Researcher: The target is a DUF2690 domain-containing protein from Paenarthrobacter ureafaciens, possibly just one domain of it.

Its sequence is: MRRFTRRTKLKMASLAASFALAGALGTTLVAPASASAGHTGTDPATTGCASGSFQVDALAVRDQYITGAPQVGATQLMYSPACGTNWVNVYGYANGYKINGYVRSNGYEYGVSAYHAGSGEHTLQLYAPGSVCVYMDYYGFRTSNNLQVHGGSMLYC

The starting design, an 87-residue minibinder, is: MHRRWGLSFPLPRDEERLAAASAAHHRVLREFFDAREGRGSYRHSYDYSLRLEGDRPVFAVEVSLESEAAFRELERRLRAVARRFAA

Co-folded model of the target and the binder:
């Protein structure tokens, strides 16, 4: 049913897989993702867990120390029903800011930073299926002086 | 039952003391909410910002907690930070 070969090792290989079927055929077959505690600390994209995932919530990060409180970034909590996992996407909207986002549950914490306008990052994922609670933490800093201008933590069950 | 409260505390005008006071307030929030993790099916949250009210820097915070008693304890701890950095 799904195995492969040749070439490869390669096979199971890459992701910038816009190589023509070279290896002639160095194809990677990925089984459908399934729920497992072993997903904790892995990448939601390469495990297949991001397929079919949805946004649980999104939070604006703003610099409220200046007039207009411009939005300088965002964080977004994602859930994969197929894998029972959660992760946070972090987006930078403005230069001169660092946006941090974290997902936390069951003693694990994974975070990433976005450093400039147009950047987007995601954390590693955490197994916390269904109503098992997770936190999303979000913070914005001015990079010129490391001043934290906005922050928070939300619990989702 | 899940309720929301807002507070704001003056911050020192000196930049180094302002940053230290802001960090101290945040540490109280993080420790308080981490200690309440995992109880029941409600959404605990805090959101804070560094703002100017007029030309006065403040630490503004909005919290969601299960009871007024929980809020009064958090308020007590945050006011202790504010007193420490007053002057």
């Amino acid at each position: 049913m799904r195995r492969f070969t040749r070439r490869t090792k390669l096979k199971m290989a890459s992701l910038a897989a816009s190589f023509a079927l070279a290896g002639a055929l160095g194809t990677t077959l990925v089984a459908p993702a399934s729920a497992s505690a072993g997903h904790t600390g892995t990448d939601p994209a390469t495990t297949g867990c991001a397929s079919g995932s949805f946004q649980v919530d999104a939070l604006a990060v703003r610099d409220q120390y200046i007039t207009g409180a411009p939005q300088v970034g965002a964080t977004q909590l994602m859930y994969s029903p197929a894998c029972g996992t959660n992760w946070v996407n972090v987006y930078g909207y403005a230069n001169g800011y660092k946006i941090n986002g974290y997902v936390r549950s069951n003693g694990y914490e994974y975070g990433v930073s976005a450093y400039h306008a147009g950047s987007g990052e995601h954390t590693l994922q955490l197994y916390a299926p269904g109503s098992v609670c997770v936190y999303m933490d979000y913070y914005g800093f001015r990079t010129s002086n490391n001043l934290q201008v906005h922050g928070g933590s939300m619990l989702y069950c | 039952m899940h309720r929301r409260w807002g507070l704001s505390f003056p911050l020192p005008r000196d930049e180094e003391r302002l940053a230290a006071a802001s960090a101290a307030h945040h540490r109280v929030l993080r420790e308080f909410f981490d200690a309440r993790e995992g109880r029941g099916s409600y959404r605990h949250s805090y959101d804070y910002s560094l703002r100017l009210e007029g030309d006065r820097p403040v630490f503004a915070v909005e919290v969601s907690l299960e009871s007024e008693a929980a809020f009064r304890e958090l308020e007590r701890r945050l006011r202790a930070v504010a007193r420490r950095f007053a002057a």

Where does it sit?

Modeller: The binder's second strand pairs with the target strand running from Leu147 to Leu155, beside the target's Gln64 and Tyr65 loop. The binder's first helix reaches target Tyr139, Asn145 and Leu147. All structures and effects on binding here are a prediction model's educated guesses, not measurements.

Researcher: Each candidate swaps binder residues in the parent, the best design so far. Take Phe33Tyr, Gly40Phe and Asp47Leu together. Asp47, on the pairing strand, hydrogen-bonds to target Tyr138 and His150. Phe33 in the first helix and Gly40 in a loop have no lasting contacts.

Modeller: That candidate ranks far worse and cannot be placed reliably on the target. Leucine cannot make aspartate's side-chain hydrogen bonds, a plausible cause, though the other swaps may contribute.

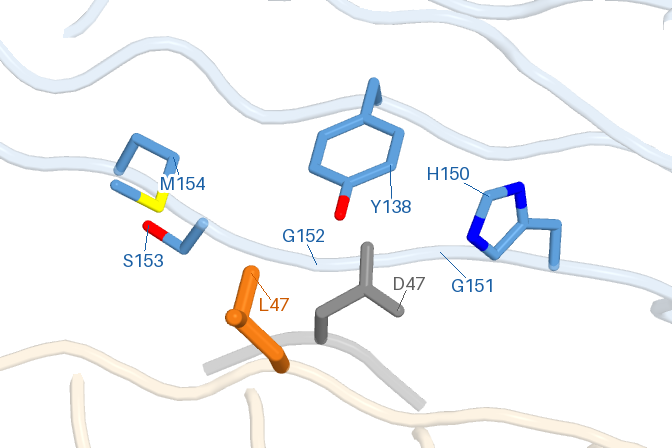
Asp47Leu near target Tyr138 and His150, with the old side chain gray, the new one orange and target residues blue. These views use one predicted model apiece and draw its polar contacts as dashes; the text goes by what most predictions agree on, which may be fewer bonds.

Researcher: What about Tyr48Arg? This strand tyrosine lies against target Gln148, His150 and Gly151, hydrogen-bonding to Gln148 and pairing its backbone with Gly151.

Modeller: Predicted binding is greatly reduced, with no dependable pose. A flat ring probably covers the exposed backbone at Gly151 better than a flexible, charged chain does.

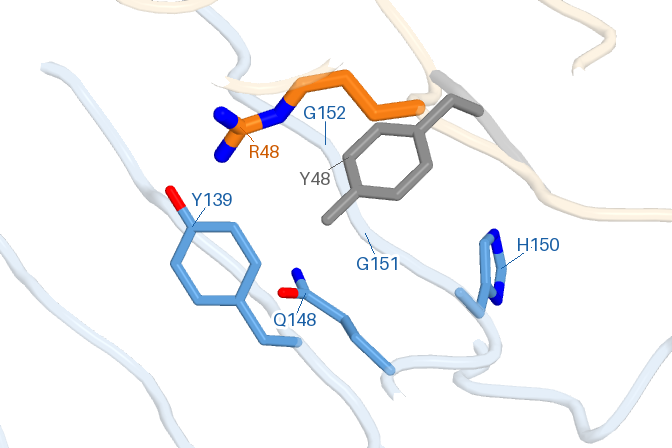
Tyr48Arg, laid onto the parent's pose, near target Gln148, His150 and Gly151.

Researcher: And Leu50Ile? Leu50 makes backbone hydrogen bonds with target Tyr65 and Val149, and its side chain touches Tyr65 and Leu147.

Modeller: Predicted binding is essentially unchanged, so the parent stays. Isoleucine keeps the same contacts, as might be expected of an equally large, nonpolar side chain.

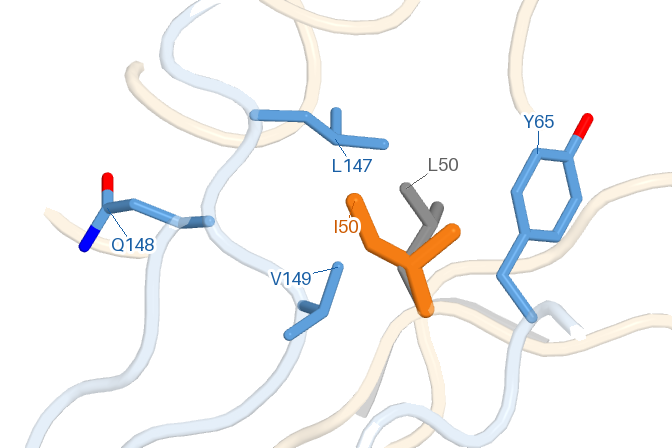
Leu50Ile among target Tyr65, Leu147 and Val149.

Researcher: Arg30Asp changes a residue in the first helix that has no consistent target contact. What happens?

Modeller: It is predicted to be very harmful, leaving the binder's placement uncertain. Direct contacts don't explain this. The target's acidic Glu109 and Asp137 are nearby and might repel an aspartate, or the helix itself may suffer.

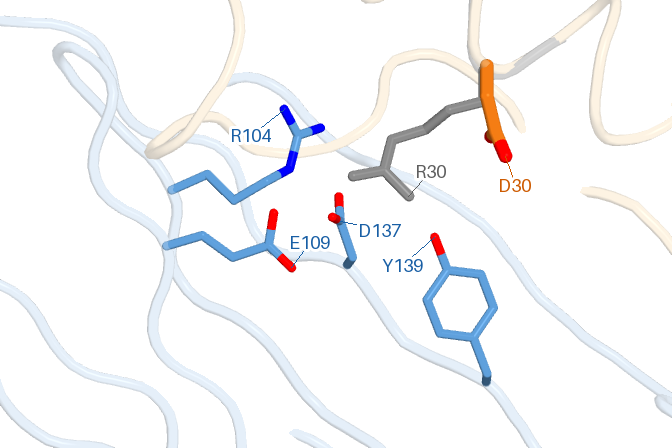
Arg30Asp, laid onto the parent's pose, near target Arg104, Glu109, Asp137 and Tyr139.

Researcher: How does Asp47Gln fare alone, at the position bonded to target Tyr138 and His150?

Modeller: It ranks far worse, and no trustworthy complex emerges. Glutamine can hydrogen-bond but is longer and neutral, so these partners seem to need aspartate's short reach, its charge, or both.

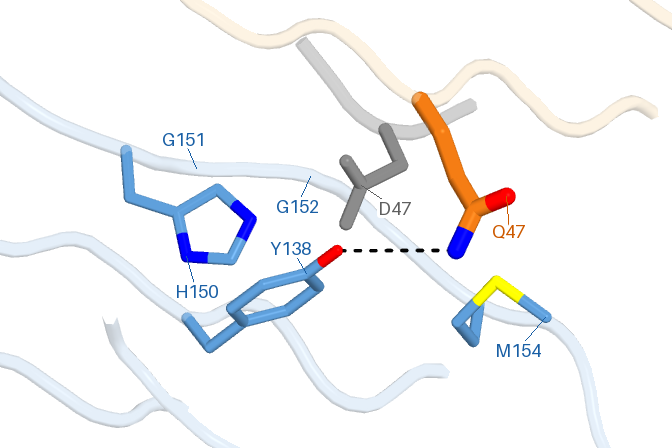
Asp47Gln beside target Tyr138 and His150.

Researcher: Next come His44Ala, Ser45Tyr and Ser64Asp. On the pairing strand, His44 grazes target Ser153, Met154 and Leu155, and Ser45 touches Met154. The binder's Ser64, on the third strand, has no regular partner.

Modeller: This is expected to be a weaker binder. Ala44 loses contact. Tyr45 touches target Met154 and Phe4 and hydrogen-bonds to the backbone of Phe4 and Thr5, while Asp64 brushes Phe4 and Arg6. Those new partners lie in the target's possibly mobile N-terminal tail and may be worth little. No single swap can be blamed.

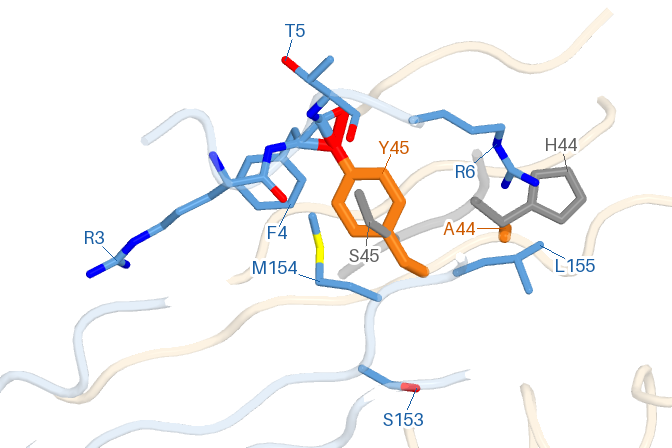
Ser45Tyr and His44Ala with target Phe4, Thr5 and Met154.

Researcher: What does Leu50Tyr do, where leucine meets target Tyr65 and Leu147?

Modeller: The candidate is predicted to bind far more weakly and finds no convincing position. The ring is probably too bulky for that space and may disrupt the backbone pairing.

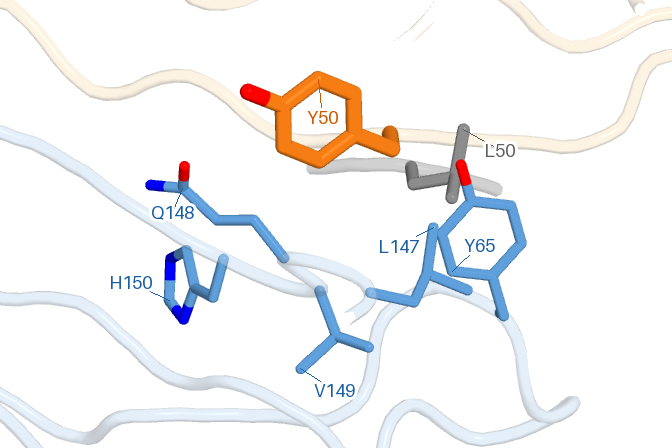
Leu50Tyr near target Tyr65, Leu147 and Val149.

Researcher: Consider Glu15Arg, Tyr42Ile and Leu50Phe. Glu15, in the first helix, hydrogen-bonds to target Asn145. The loop residue Tyr42 skims Leu155 and Cys157, and Leu50 sits against Tyr65 and Leu147.

Modeller: Together they rank far worse, without a credible pose. Another ring at position 50 fits the crowding idea, but the charge reversal at 15 or the loop change could also matter.

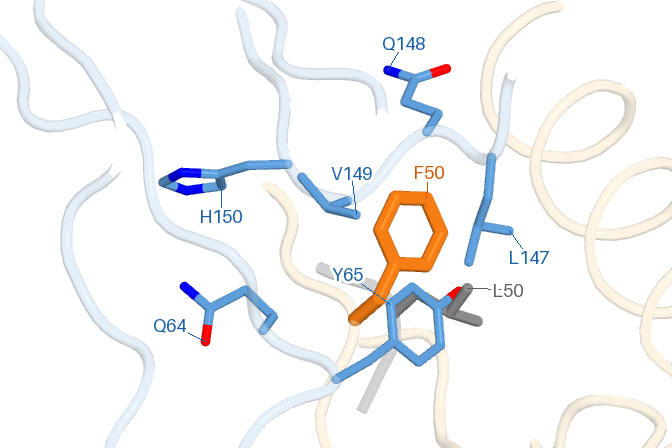
Leu50Phe near target Tyr65, Leu147 and Val149.

Researcher: And Glu37Asn, Ser49Ala and Leu52Asp? Glu37, in a loop, touches target Tyr135. On the strand, Ser49 touches Gln64 and Leu52 touches Tyr65.

Modeller: Predicted binding is reduced. All keep their partners, and Asn37 adds a hydrogen bond to Tyr135. The binder's His26 gains a hydrogen bond to target Tyr139, which Tyr48 now touches too. These gains don't explain the decline. Perhaps a charged aspartate suits the Tyr65 ring poorly, but that swap isn't isolated.

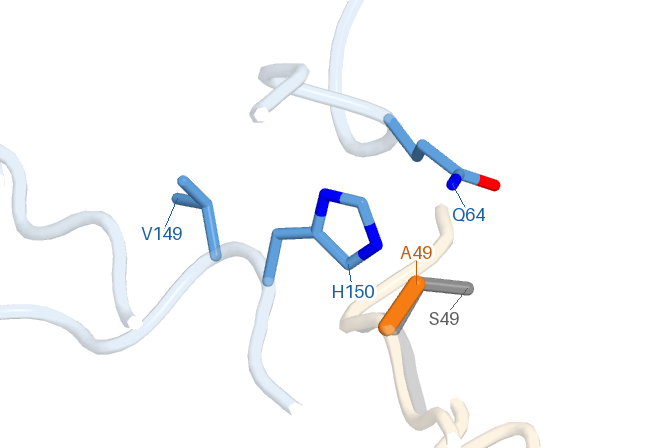
Ser49Ala beside target Gln64, Val149 and His150.

Researcher: What about Tyr48Glu, replacing the ring that covers target Gln148, His150 and Gly151?

Modeller: It ranks worse. Glu48 still hydrogen-bonds to Gln148 and touches and pairs with Gly151, but no longer lies against Gln148 or His150. The binder's Arg43 and Ser45 gain contacts with target Leu155. The ring's coverage seems to matter more than its hydrogen bond.

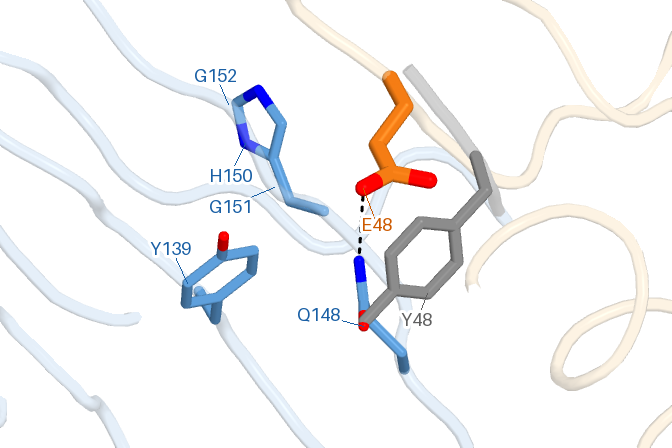
Tyr48Glu near target Gln148, His150 and Gly151.

Researcher: And Glu15Gly, at the helix residue bonded to target Asn145?

Modeller: That is predicted to be harmful. Gly15 has no lasting target contact, and glycine also tends to loosen helices, so either effect could be responsible.

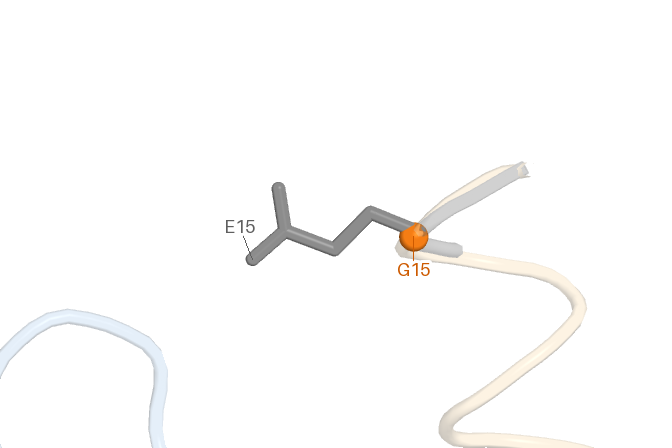
Glu15Gly, with the old binder laid onto the new pose and no target residue close enough to draw.

Researcher: Now Phe33Leu, Gly40Trp and Tyr46Leu. The first two positions have no persistent contacts. Tyr46 rests against target Gly152 and Ser153 and pairs its backbone with Ser153.

Modeller: This is expected to be a much weaker binder, with its position unresolved. Losing the ring over Gly152 may hurt, though the other swaps could disturb the binder's own fold.

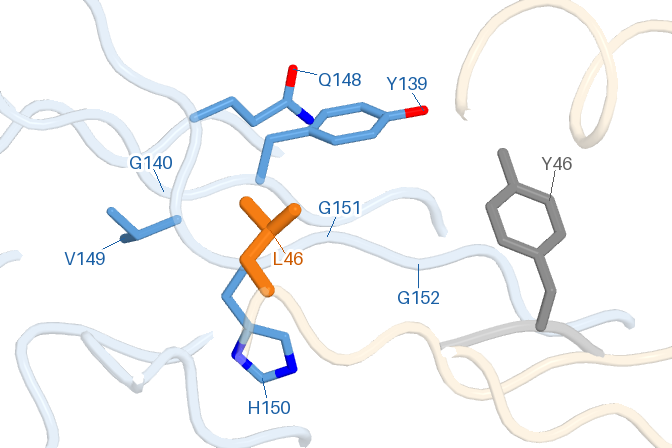
Tyr46Leu, laid onto the parent's pose, near target Tyr139, Gly151 and Gly152.

Researcher: How about Tyr46Gln by itself, at that same contact with target Gly152 and Ser153?

Modeller: Predicted binding falls sharply, and the pose is unreliable. Changing this tyrosine alone is therefore enough. Target Gly152 has no side chain, which probably leaves a flat patch that a broad ring fills well.

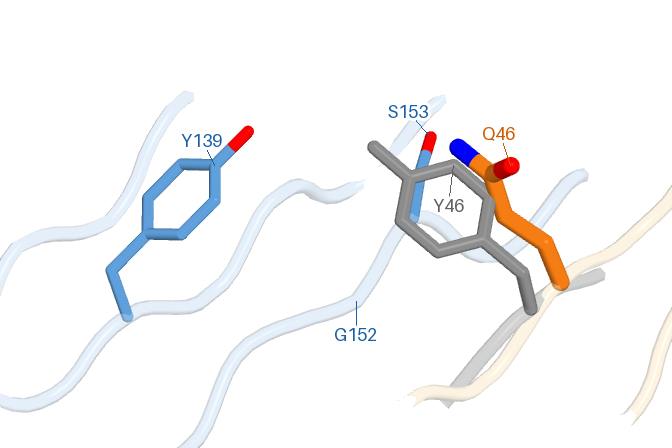
Tyr46Gln beside target Tyr139, Gly152 and Ser153.

Researcher: What of Tyr48His? The tyrosine hydrogen-bonds to target Gln148 and covers Gln148, His150 and Gly151.

Modeller: It ranks better and becomes the parent. His48 lies against Gln148 and Gly151 and keeps the backbone pairing, while dropping the Gln148 hydrogen bond and the His150 contact. The binder's Leu50 now also touches target Val149. Unlike arginine or glutamate, histidine keeps an aromatic ring, and its smaller size may let the strands settle together.

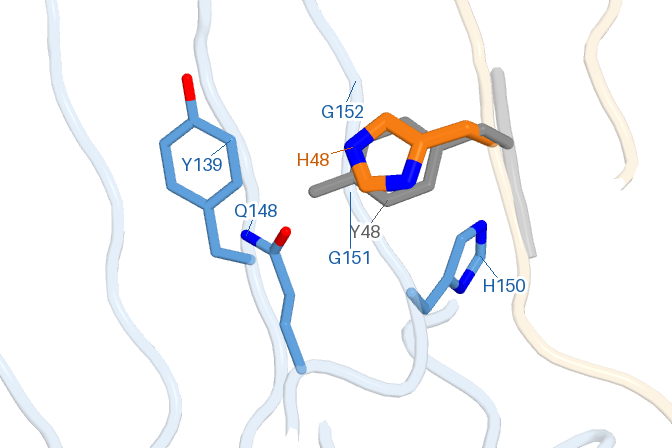
Tyr48His near target Gln148, His150 and Gly151.

Researcher: Then Leu50Val, on that parent? Leu50 touches target Tyr65, Leu147 and Val149 and has its backbone bonds to Tyr65 and Val149.

Modeller: Predicted binding is improved, and the swap is carried forward. Val50 keeps the backbone bonds but rests only against Tyr65. The pose shifts, and in the first helix Leu18 meets target Tyr65, Ala19 meets Leu147, and Ser22 hydrogen-bonds to the Gln148 backbone. The binder's Arg30 loses a salt bridge that it made with target Glu109 in the parent. Valine suits strands, and its small size probably lets the helix approach.

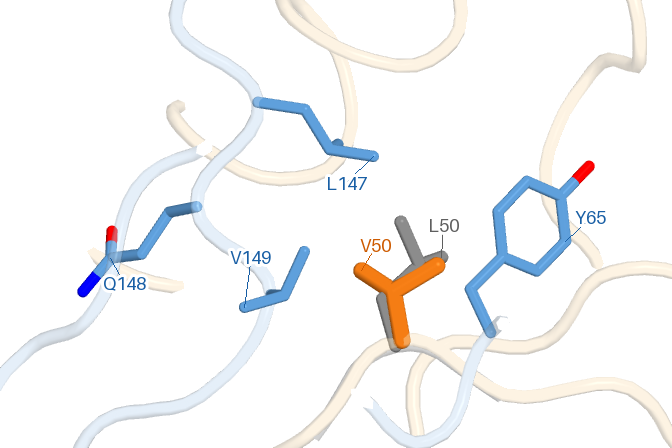
Leu50Val among target Tyr65, Leu147 and Val149.

Researcher: What does Ser45Leu do, where the strand's serine touches target Met154?

Modeller: It ranks far worse, with no clear placement, so the parent stays. The larger side chain may not fit this arrangement of the strands, but the contacts don't settle the reason.

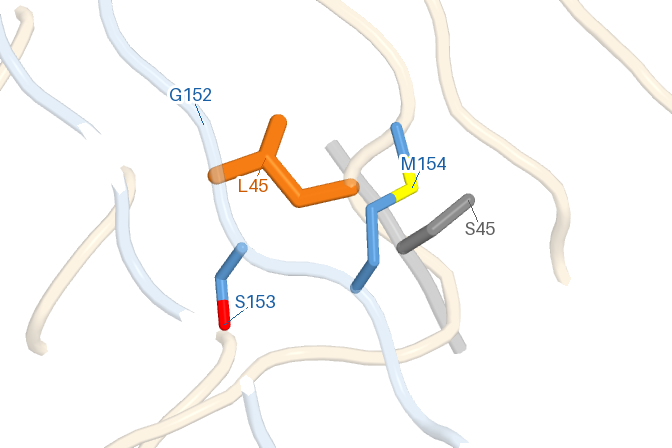
Ser45Leu, laid onto the parent's pose, near target Gly152, Ser153 and Met154.

Researcher: And Tyr42Lys, Ser45Leu and His48Phe together? Tyr42 only brushes target Leu155, Ser45 touches Met154, and His48 lies against Gln148 and Gly151, pairing with the latter.

Modeller: This candidate is predicted to bind more tightly and becomes the parent. The pose shifts. Lys42 forms a salt bridge with target Asp57 and touches Met154 and Tyr156. Leu45 contacts Tyr135, Ser153 and Leu155 and pairs with the Ser153 backbone. Phe48 keeps histidine's contacts and also covers His150.

Elsewhere, the binder's Arg43 pairs with target Leu155, His44 hydrogen-bonds to Tyr138, and the Gly38 backbone bonds to Tyr135. Its Glu37 loses both the Tyr135 contact and a salt bridge to target Arg104. Leu45 was predicted to be very harmful alone, so it probably needs this shifted arrangement. The credit belongs to the combination.

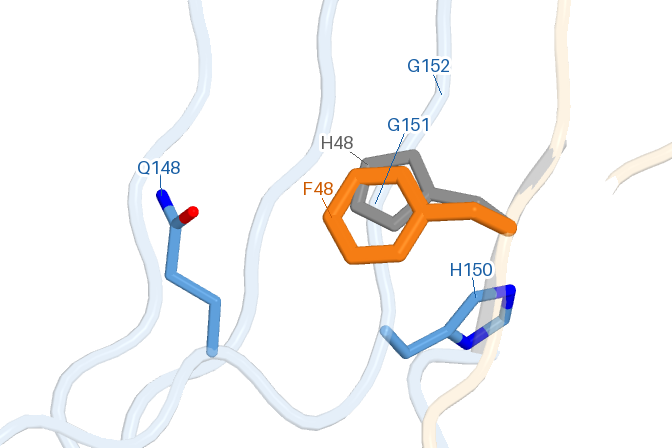
His48Phe near target Gln148, His150 and Gly151.

Researcher: Which design is best overall?

Modeller: That last one, which ranks far better than the start and has a confidently predicted interface. It carries Tyr42Lys, Ser45Leu, Tyr48Phe and Leu50Val.

Its sequence is: MHRRWGLSFPLPRDEERLAAASAAHHRVLREFFDAREGRGSKRHLYDFSVRLEGDRPVFAVEVSLESEAAFRELERRLRAVARRFAA

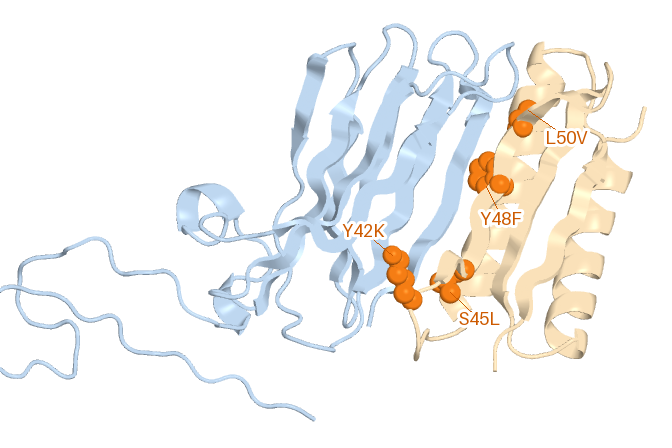
The final complex, with the target pale blue, the binder pale orange and side chains that differ from the start as orange spheres.

Researcher: So what does this target want from a binder?

Modeller: The predictions favor a binder strand whose backbone pairs with target Val149, Gly151, Ser153 and Leu155, and with Tyr65. Along it, they favor tyrosine at 46 over target Gly152, aspartate at 47 for Tyr138 and His150, and an aromatic ring at 48 over Gly151. Position 50 suits a compact nonpolar residue, preferably valine, with the first helix close against target Tyr65, Leu147 and Gln148. Lys42, reaching target Asp57, and Leu45 are supported only in combination with Phe48.

They argue against glutamine at 46 or 47, arginine or glutamate at 48, bulky rings at 50 and leucine at 45 on its own. In the helix, they disfavor glycine at 15 and aspartate at 30.